# Substitutions in a nanobody modelled against a PIN family toxin

The target was a putative PIN family toxin component of a toxin-antitoxin system from Betaproteobacteria, possibly a single domain of the protein. Nothing was tested in the laboratory: the structures and all effects on binding were computed.

Target sequence: MLRLVLDTNVVLDLLYWNDPAAIPLQLGLDCGAARLLCDAACLEELRRVLRLTRFGLDEPAQARLWQRYRDTCEPVATPPAPSHPLPRCKDPDDQKFLELAFAGVADLLVTKDKALLALARRRKALGRLAIVTPAEAGLRLAPAFRPDATETAA

Starting nanobody: QVQLQESGGGLVQAGGSLRLSCAASGRTSSIISMGWFRQAPGKEREFVATIYLGGGYTYYTDSVKGRFTISRDNAKNTVYLQMNSLKPDDTAVYYCAAKEELLKRIPLESSYDYWGQGTQVTVSS

A model of the two together, with the target as the first chain:
């Protein structure tokens, strides 16, 4: 069972966009191969992002989506200072996902953000944590479920 | 508004096979997955299998893995459940269901927005 942190854009792929690229993540959650982690800082970012006018959500819809995501996650109490130095993301708004991932002892940080992905090669600094795209996360989850063998069938 | 119609149920001896069909009609463009639930007499409705229409990913409950196969005919908005090596414990009313949202709700049944009327499958020993 893999412990995952999702950046906010990947959360929106599951929660709002229903993006087909996020299906392997949802399958991993459904079959118990994956568990999502969250903390107060990452949930607050999601709350702020759901307010953006481009989503066209009224306040009750924003709250419903936010609560649905929160209730899916295992909560983590992220400490104010990590026990060892963390890699520094060029985008300081994304540092919270690394902090959560280390505090929660995550296996994967799943992101589409190039600033976070640029850290993926720092294996010594990341330790057990891997920073991956949603597609790479799907490959690591694939042993727990079967992709449909009918991609070439009628 | 989506309507789901199951067909293909019936009586079969243990070890036999059946194929269920579920035809979707109406505003089907918002559907992201379709699947099957079943309810045996005196038991709660349980998940059987699902197929995601994007990417064709499938998922099965443990008791049917290797025996049941869910598939889709994209041209016909129809989902099939091929049931092989049937056991008396597979006896149930089978319901087709469809969902519009990727992230599941709790309980899992509440994630499915549309339901068929059900088709009876009876497996005799």
């Amino acid at each position: 069972m893999l412990r995952l942190v999702l950046d906010t854009n990947v959360v929106l792929d599951l929660l709002y966009w229903n993006d087909p690229a996020a299906i392997p993540l949802q399958l991993g959650l459904d079959c118990g191969a994956a568990r999502l982690l969250c903390d107060a800082a990452c949930l607050e970012e999601l709350r702020r992002v759901l307010r953006l006018t481009r989503f066209g959500l009224d306040e009750p819809a924003q709250a419903r989506l936010w609560q649905r995501y929160r209730d899916t996650c295992e909560p983590v109490a992220t400490p104010p200072a990590p026990s060892h130095p963390l890699p520094r993301c060029k985008d300081p708004d994304d540092q919270k996902f690394l902090e959560l991932a280390f505090a929660g002892v995550a296996d994967l940080l799943v992101t589409k953000d190039k600033a976070l992905l640029a850290l993926a090669r720092r294996r010594k600094a990341l330790g057990r944590l891997a920073i991956v795209t949603p597609a790479e996360a799907g490959l690591r989850l694939a042993p727990a479920f079967r992709p449909d063998a009918t991609e070439t069938a009628a | 508004q989506v309507q789901l119609q199951e067909s293909g149920g019936g009586l079969v001896q243990a070890g036999g096979s059946l194929r269920l069909s579920c035809a979707a009609s109406g505003r089907t463009s918002s559907i992201i997955s379709m699947g099957w639930f079943r309810q045996a007499p005196g038991k709660e409705r349980e998940f059987v299998a699902t197929i995601y229409l994007g990417g064709g990913y499938t998922y099965y409950t443990d008791s049917v893995k290797g025996r049941f196969t869910i598939s889709r005919d994209n041209a016909k908005n129809t989902v099939y459940l091929q049931m092989n090596s049937l056991k008396p414990d597979d006896t149930a009313v089978y319901y087709c269901a469809a969902k519009e949202e990727l992230l599941k709700r709790i309980p899992l049944e509440s994630s499915y927005d549309y339901w068929g009327q059900g088709t009876q499958v009876t497996v005799s020993s």

The nanobody, numbered sequentially along its chain, met the target through two loops. In CDR2, Y52 and Y57 lay against the target's I23 and L27, and Y57 also reached P24, F145 and P147. The binder's Y52 formed a hydrogen bond with the target's D30, and Y59 rested on the target's C31.

In CDR3, L102 sat among target residues L14, N18, A22, I23 and Q26, while L103 made a backbone hydrogen bond to the target's L14 and leaned on R68 and Y69. The backbones of the binder's E100 and L102 bonded to the target's N18. Binder residue E101 formed a salt bridge with the target's R68, R105 lay near that same arginine, and K104 touched the target's D30.

Each trial made one substitution in the template, meaning the best design up to that point, and was judged against it.

## Trial 1: Y59N

Asparagine replaced Y59, the CDR2 tyrosine resting on the target's C31. Predicted binding was reduced, and the template was kept. The variant could not be placed reliably on the target, so its contacts are unknown. A short amide probably cannot cover the surface that an aromatic ring does.

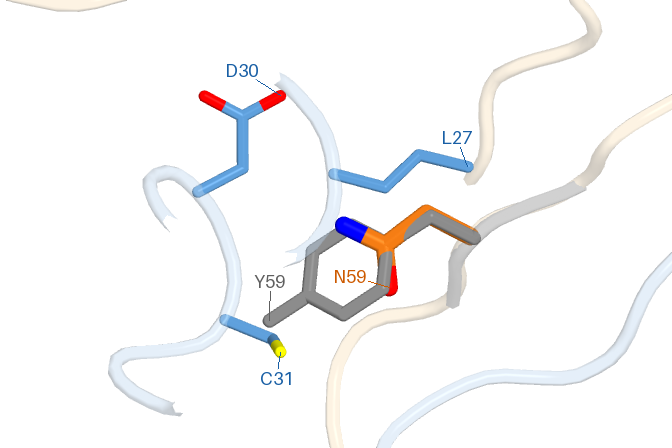
Y59N near target residues L27, D30 and C31, with the variant laid onto the earlier pose and the old side chain in gray, the new one in orange and the target's residues in blue. Dashes in these pictures mark polar contacts in a single prediction; the text counts only contacts that most of the models share.

## Trial 2: R105P

R105 in CDR3, whose positive charge lay close to the target's R68, became proline. Predicted binding was greatly improved, and the variant became the template.

P105 only grazed the target's D30, but its neighbors rearranged. L103 gained contact with the target's L15 and a backbone hydrogen bond to Q26, and K104 came to lie against R68. The binder lost the E100 bond to N18, along with the contacts of Y57 with P147 and of L102 with A22. Relief of charge repulsion is a likely cause of the gain, although proline may also have helped by restricting the loop's backbone.

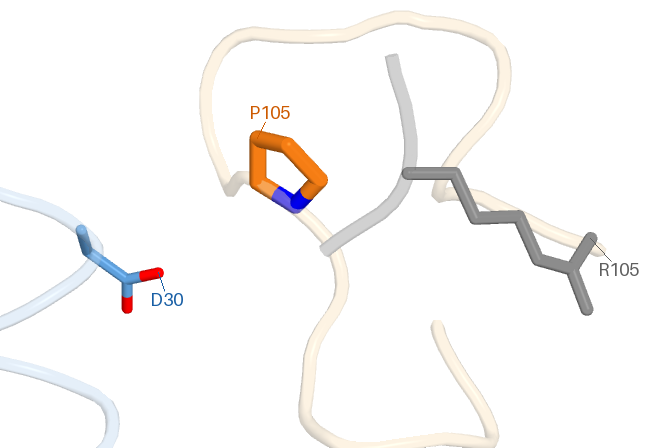
R105P beside the target's D30, with the old binder laid onto the new pose.

## Trial 3: Y57I

In this template, Y57 of CDR2 spread across the target's I23, P24, L27 and R146. Exchanging it for isoleucine was predicted to be very harmful, and the tyrosine stayed. No dependable arrangement of the complex emerged. Isoleucine is hydrophobic, but its compact, branched shape may be a poor substitute for a flat ring on this broad patch.

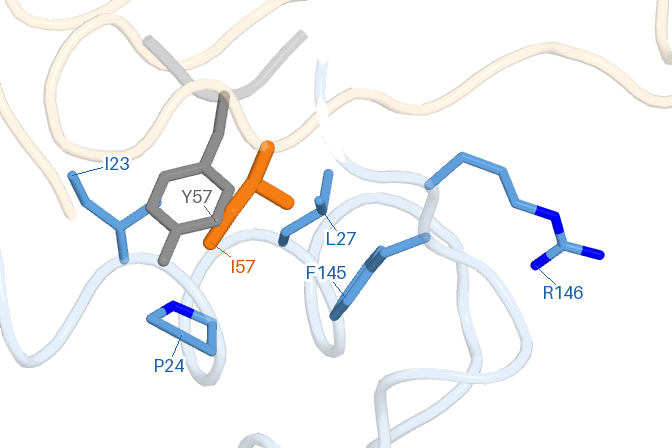
Y57I with target residues I23, P24, L27, F145 and R146.

## Trial 4: L103M

Methionine took the place of L103 in CDR3, which touched the target's L14 and L15 and bonded through its backbone to Q26. Predicted binding was essentially unchanged, so leucine was retained.

The binder shifted on the target. M103 still met L14 and L15 and now reached Y69, but lacked the bond to Q26. Elsewhere, L102 regained the target's A22, while Y57 left R146 and I106 left D30. This nonpolar site appeared to accept either of these similarly sized hydrophobic side chains.

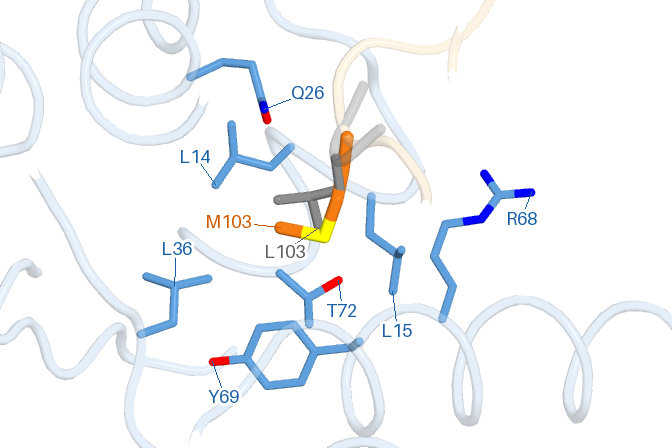
L103M among target residues L14, L15, Q26, L36, R68, Y69 and T72.

## Trial 5: I106A

I106, a CDR3 residue lying against the target's D30, was shortened to alanine. The result was a large improvement in predicted binding, and the substitution was carried forward alongside R105P.

A106 still touched D30 and now formed a backbone hydrogen bond with it, and the adjacent P107 also settled against D30. The binder's E100 recovered its bond to N18 and L103 reached Y69, though Y57 lost R146. Removing bulk probably let the main chain approach the aspartate, giving it a polar partner that a hydrocarbon side chain could not provide.

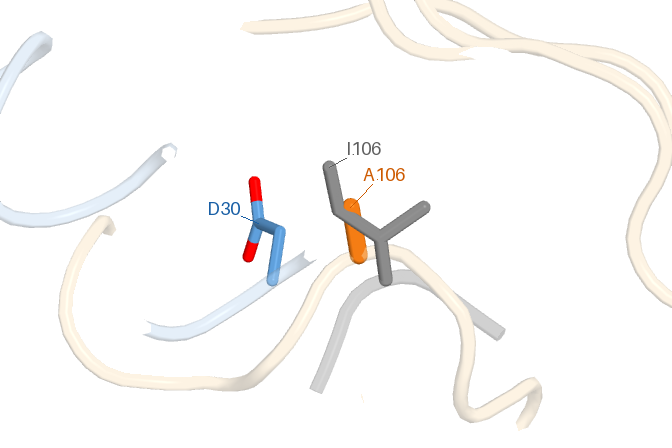
I106A next to the target's D30.

## Trial 6: Y57M

Y57, now in contact with the target's I23, P24 and L27, was changed to methionine. Predicted binding was sharply reduced, and the template stood.

M57 touched the same residues and F145 as well, so its own contacts do not explain the result. Elsewhere, the binder's Y59 moved from D30 toward F145, L103 and P105 engaged R68, and both Y52 and K104 lost their interactions with Q26. Taken with Y57I, this suggests that the position needed the shape or rigidity of tyrosine, and that hydrophobicity alone was insufficient.

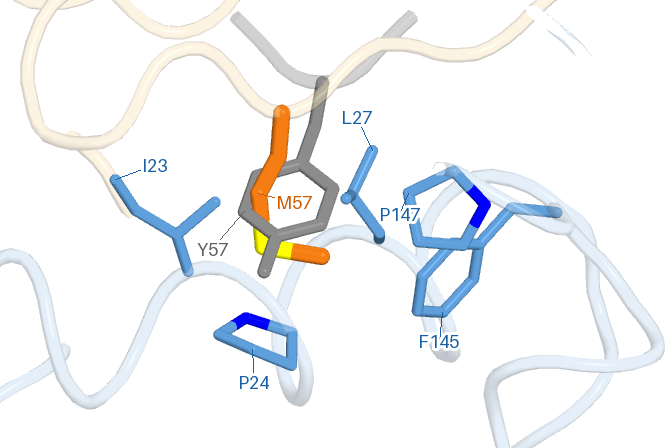
Y57M with target residues I23, P24, L27, F145 and P147.

## Trial 7: E109P

Proline was introduced at E109, a CDR3 position with no consistent contact with the target. This was predicted to be helpful, and the variant became the new template.

P109 also stayed clear of the target. L102 gained contact with the target's I23, while Y52 lost Q26 and A106 kept only its backbone bond to D30. These small changes do not readily account for the gain. Proline may have steadied the loop, or the removal of a negative charge may have mattered.

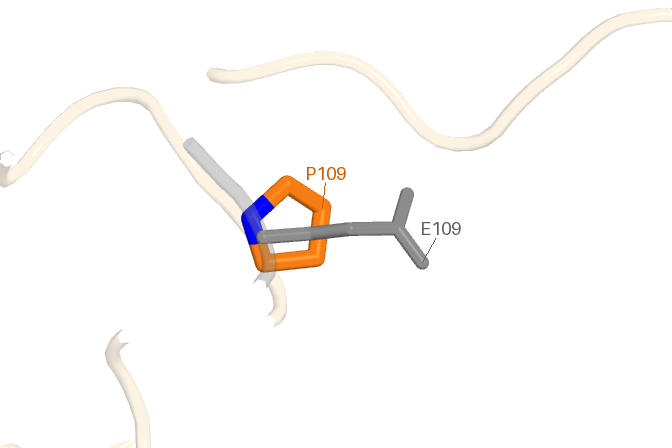
E109P, with no target residue close enough to be drawn.

## Trial 8: A106K

Lysine replaced A106, whose backbone was hydrogen-bonded to the target's D30. Predicted binding was reduced, and alanine remained.

K106 had no lasting contact with the target, although the binder's Y52 picked up Q26 and E101 lay against R68. A positive charge might seem a natural partner for aspartate, yet no salt bridge formed and the backbone bond disappeared. As with isoleucine, the larger side chain probably hindered the main chain's approach.

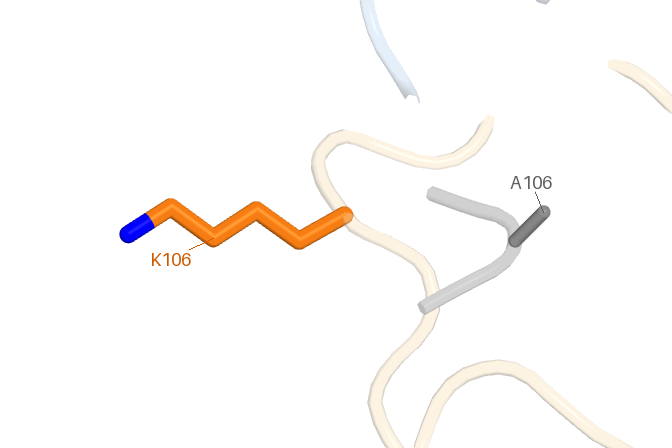
A106K, with the old binder laid onto the new pose and no target residue near enough to be drawn.

## Trial 9: L102H

L102 of CDR3 was surrounded by the target's L14, N18, A22, I23 and Q26, with a backbone hydrogen bond to N18. Histidine in its place was predicted to be very harmful and was not adopted.

H102 bonded to the backbone of L14 and touched L14, L15 and N18, but no longer met A22, I23 or Q26. The backbone bonds from E100 and residue 102 to N18, and from L103 to L14, were all lost, as was the contact of Y57 with F145. New interactions with Q26 and R68 did not compensate. The polar ring apparently fitted poorly in a largely nonpolar hollow and disturbed the surrounding main chain.

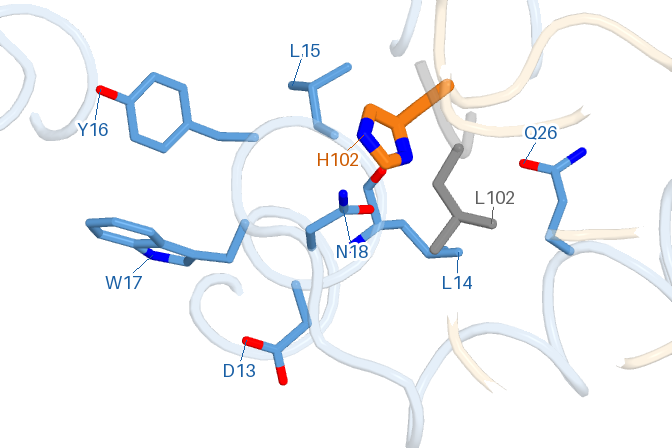
L102H among target residues D13, L14, L15, Y16, W17, N18 and Q26.

## Trial 10: K104Q

K104 in CDR3, which bonded through its backbone to the target's Q26 and lay along R68, was changed to glutamine. The substitution was predicted to be harmless but brought no clear gain, so the template was kept. Q104 preserved both interactions, and A106 regained closer contact with D30. The charge evidently mattered little, perhaps because either long side chain could lie along R68.

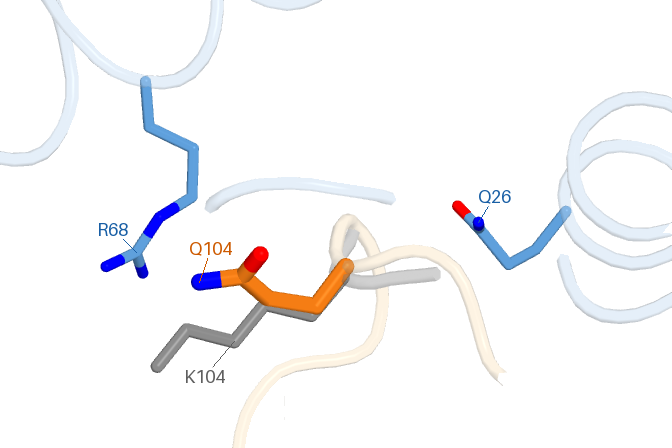
K104Q with the target's Q26 and R68.

## Trial 11: G56L

Leucine was placed at G56, a CDR2 residue that just brushed the target's E151. Predicted binding stayed about the same, and glycine was retained. L56 found no regular partner on the target. The position seemed to have room for a side chain but little for it to engage.

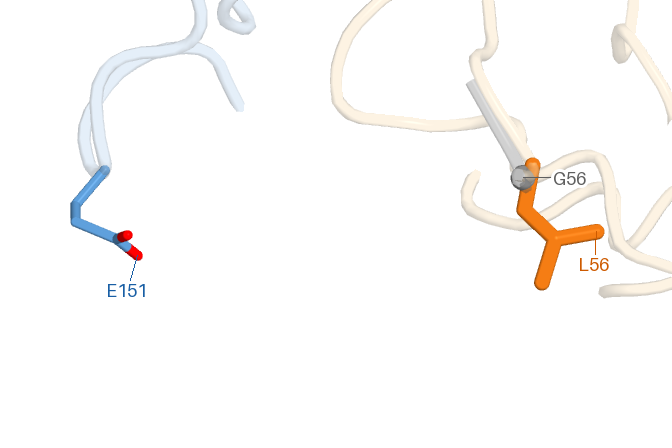
G56L near the target's E151.

## Trial 12: Y59D

Y59, by now touching both D30 and C31 of the target, became aspartate. The change was predicted to be harmful, and the tyrosine stayed.

D59 made no sustained contact, and the binder's Y52 lost its hydrogen bond to D30. Repulsion between the aspartates may have contributed. Since neutral asparagine also reduced predicted binding, however, loss of the ring is the simpler shared explanation.

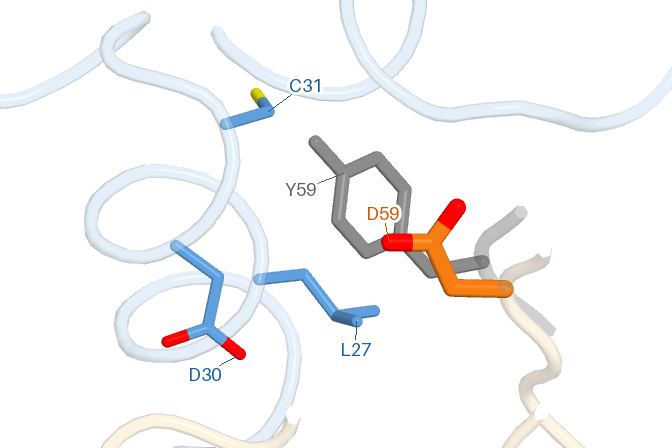
Y59D with target residues L27, D30 and C31.

## Trial 13: L103R

Arginine replaced L103, which lay against the target's L14, L15 and Y69 and shared a main-chain hydrogen bond with L14. Predicted binding was greatly reduced, leaving the template as it was. The variant's position on the target was too uncertain to interpret. Unlike methionine, arginine would bring a charge into a nonpolar site flanked by the target's R64 and R68, which is a plausible cause.

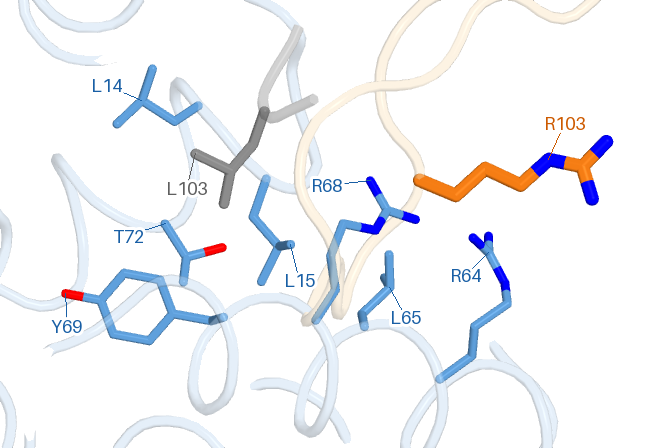
L103R laid onto the earlier pose, with target residues L14, L15, R64, L65, R68, Y69 and T72.

## Trial 14: A106R

A106, with its backbone bond to the target's D30, was exchanged for arginine. A large reduction in predicted binding followed, and alanine was again retained.

R106 scarcely reached D30, and the bond was gone. L102 lost the target's A22 and I23, and L103 lost its main-chain bond to L14, despite some new binder contacts with Q26 and R68. Isoleucine, lysine and arginine all fared worse than alanine, which points to size as the likely constraint.

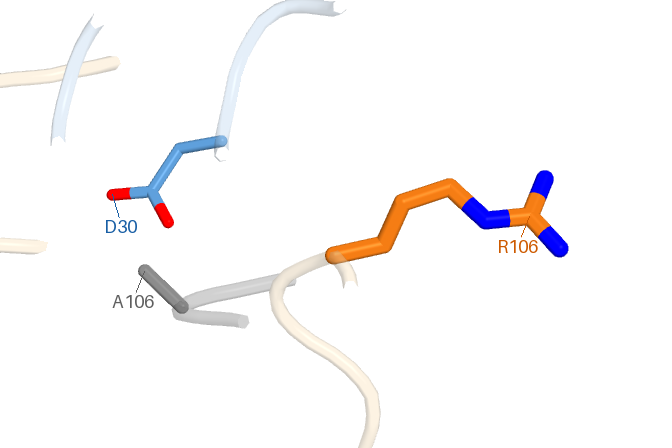
A106R beside the target's D30, with the old binder laid onto the new pose.

## Trial 15: I51P

I51 in CDR2, which had no regular contact with the target, was changed to proline. This was predicted to be very harmful and was not carried forward.

P51 made no regular contact either, so the interface offers no direct explanation. In nanobodies this position usually lies in a β-strand and faces inward. Proline, which lacks a backbone NH, may have distorted the support for Y52 and the rest of CDR2.

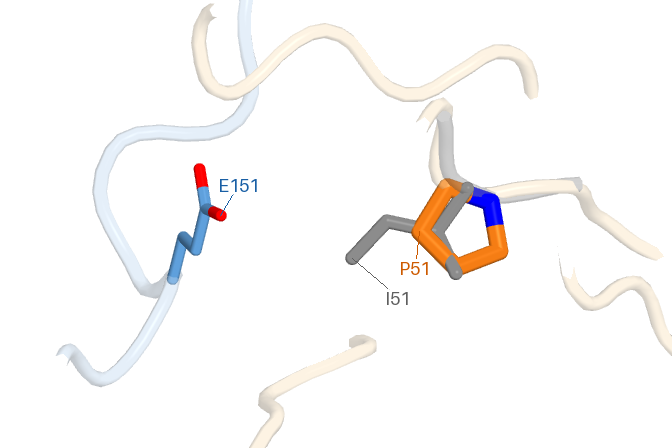
I51P with the target's E151.

## The final design

The best design combined R105P, I106A and E109P, all in CDR3. Its predicted binding was greatly improved over the start, and its interface was modelled with confidence.

Final nanobody: QVQLQESGGGLVQAGGSLRLSCAASGRTSSIISMGWFRQAPGKEREFVATIYLGGGYTYYTDSVKGRFTISRDNAKNTVYLQMNSLKPDDTAVYYCAAKEELLKPAPLPSSYDYWGQGTQVTVSS

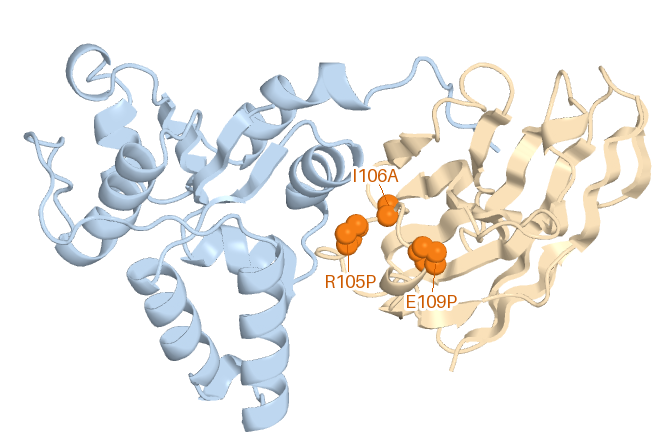
The final complex, with the target in pale blue, the binder in pale orange and the side chains that differ from the start as orange spheres.

## What this target wants from a binder

The predictions favor nonpolar side chains at the heart of CDR3: leucine at 102, beside the target's L14, A22 and I23, and leucine or methionine at 103, against L14, L15 and Y69. In CDR2 they favor tyrosine at 57, over I23, P24 and L27, and at 59, over D30 and C31. The binder's Y52 and the salt bridges from E101 to the target's R64 and R68 also supported the modelled interface, but neither residue was varied.

Main-chain hydrogen bonds to the target's L14, N18, Q26 and D30 appear to hold CDR3 in place. The predictions accordingly favor a small residue at 106, with proline at 105 and 109, while positions 56 and 104 tolerated the alternatives tried. They disfavor arginine at 103 or 105 near the target's R68, histidine at 102, bulk at 106, loss of the rings at 57 and 59, and proline at 51.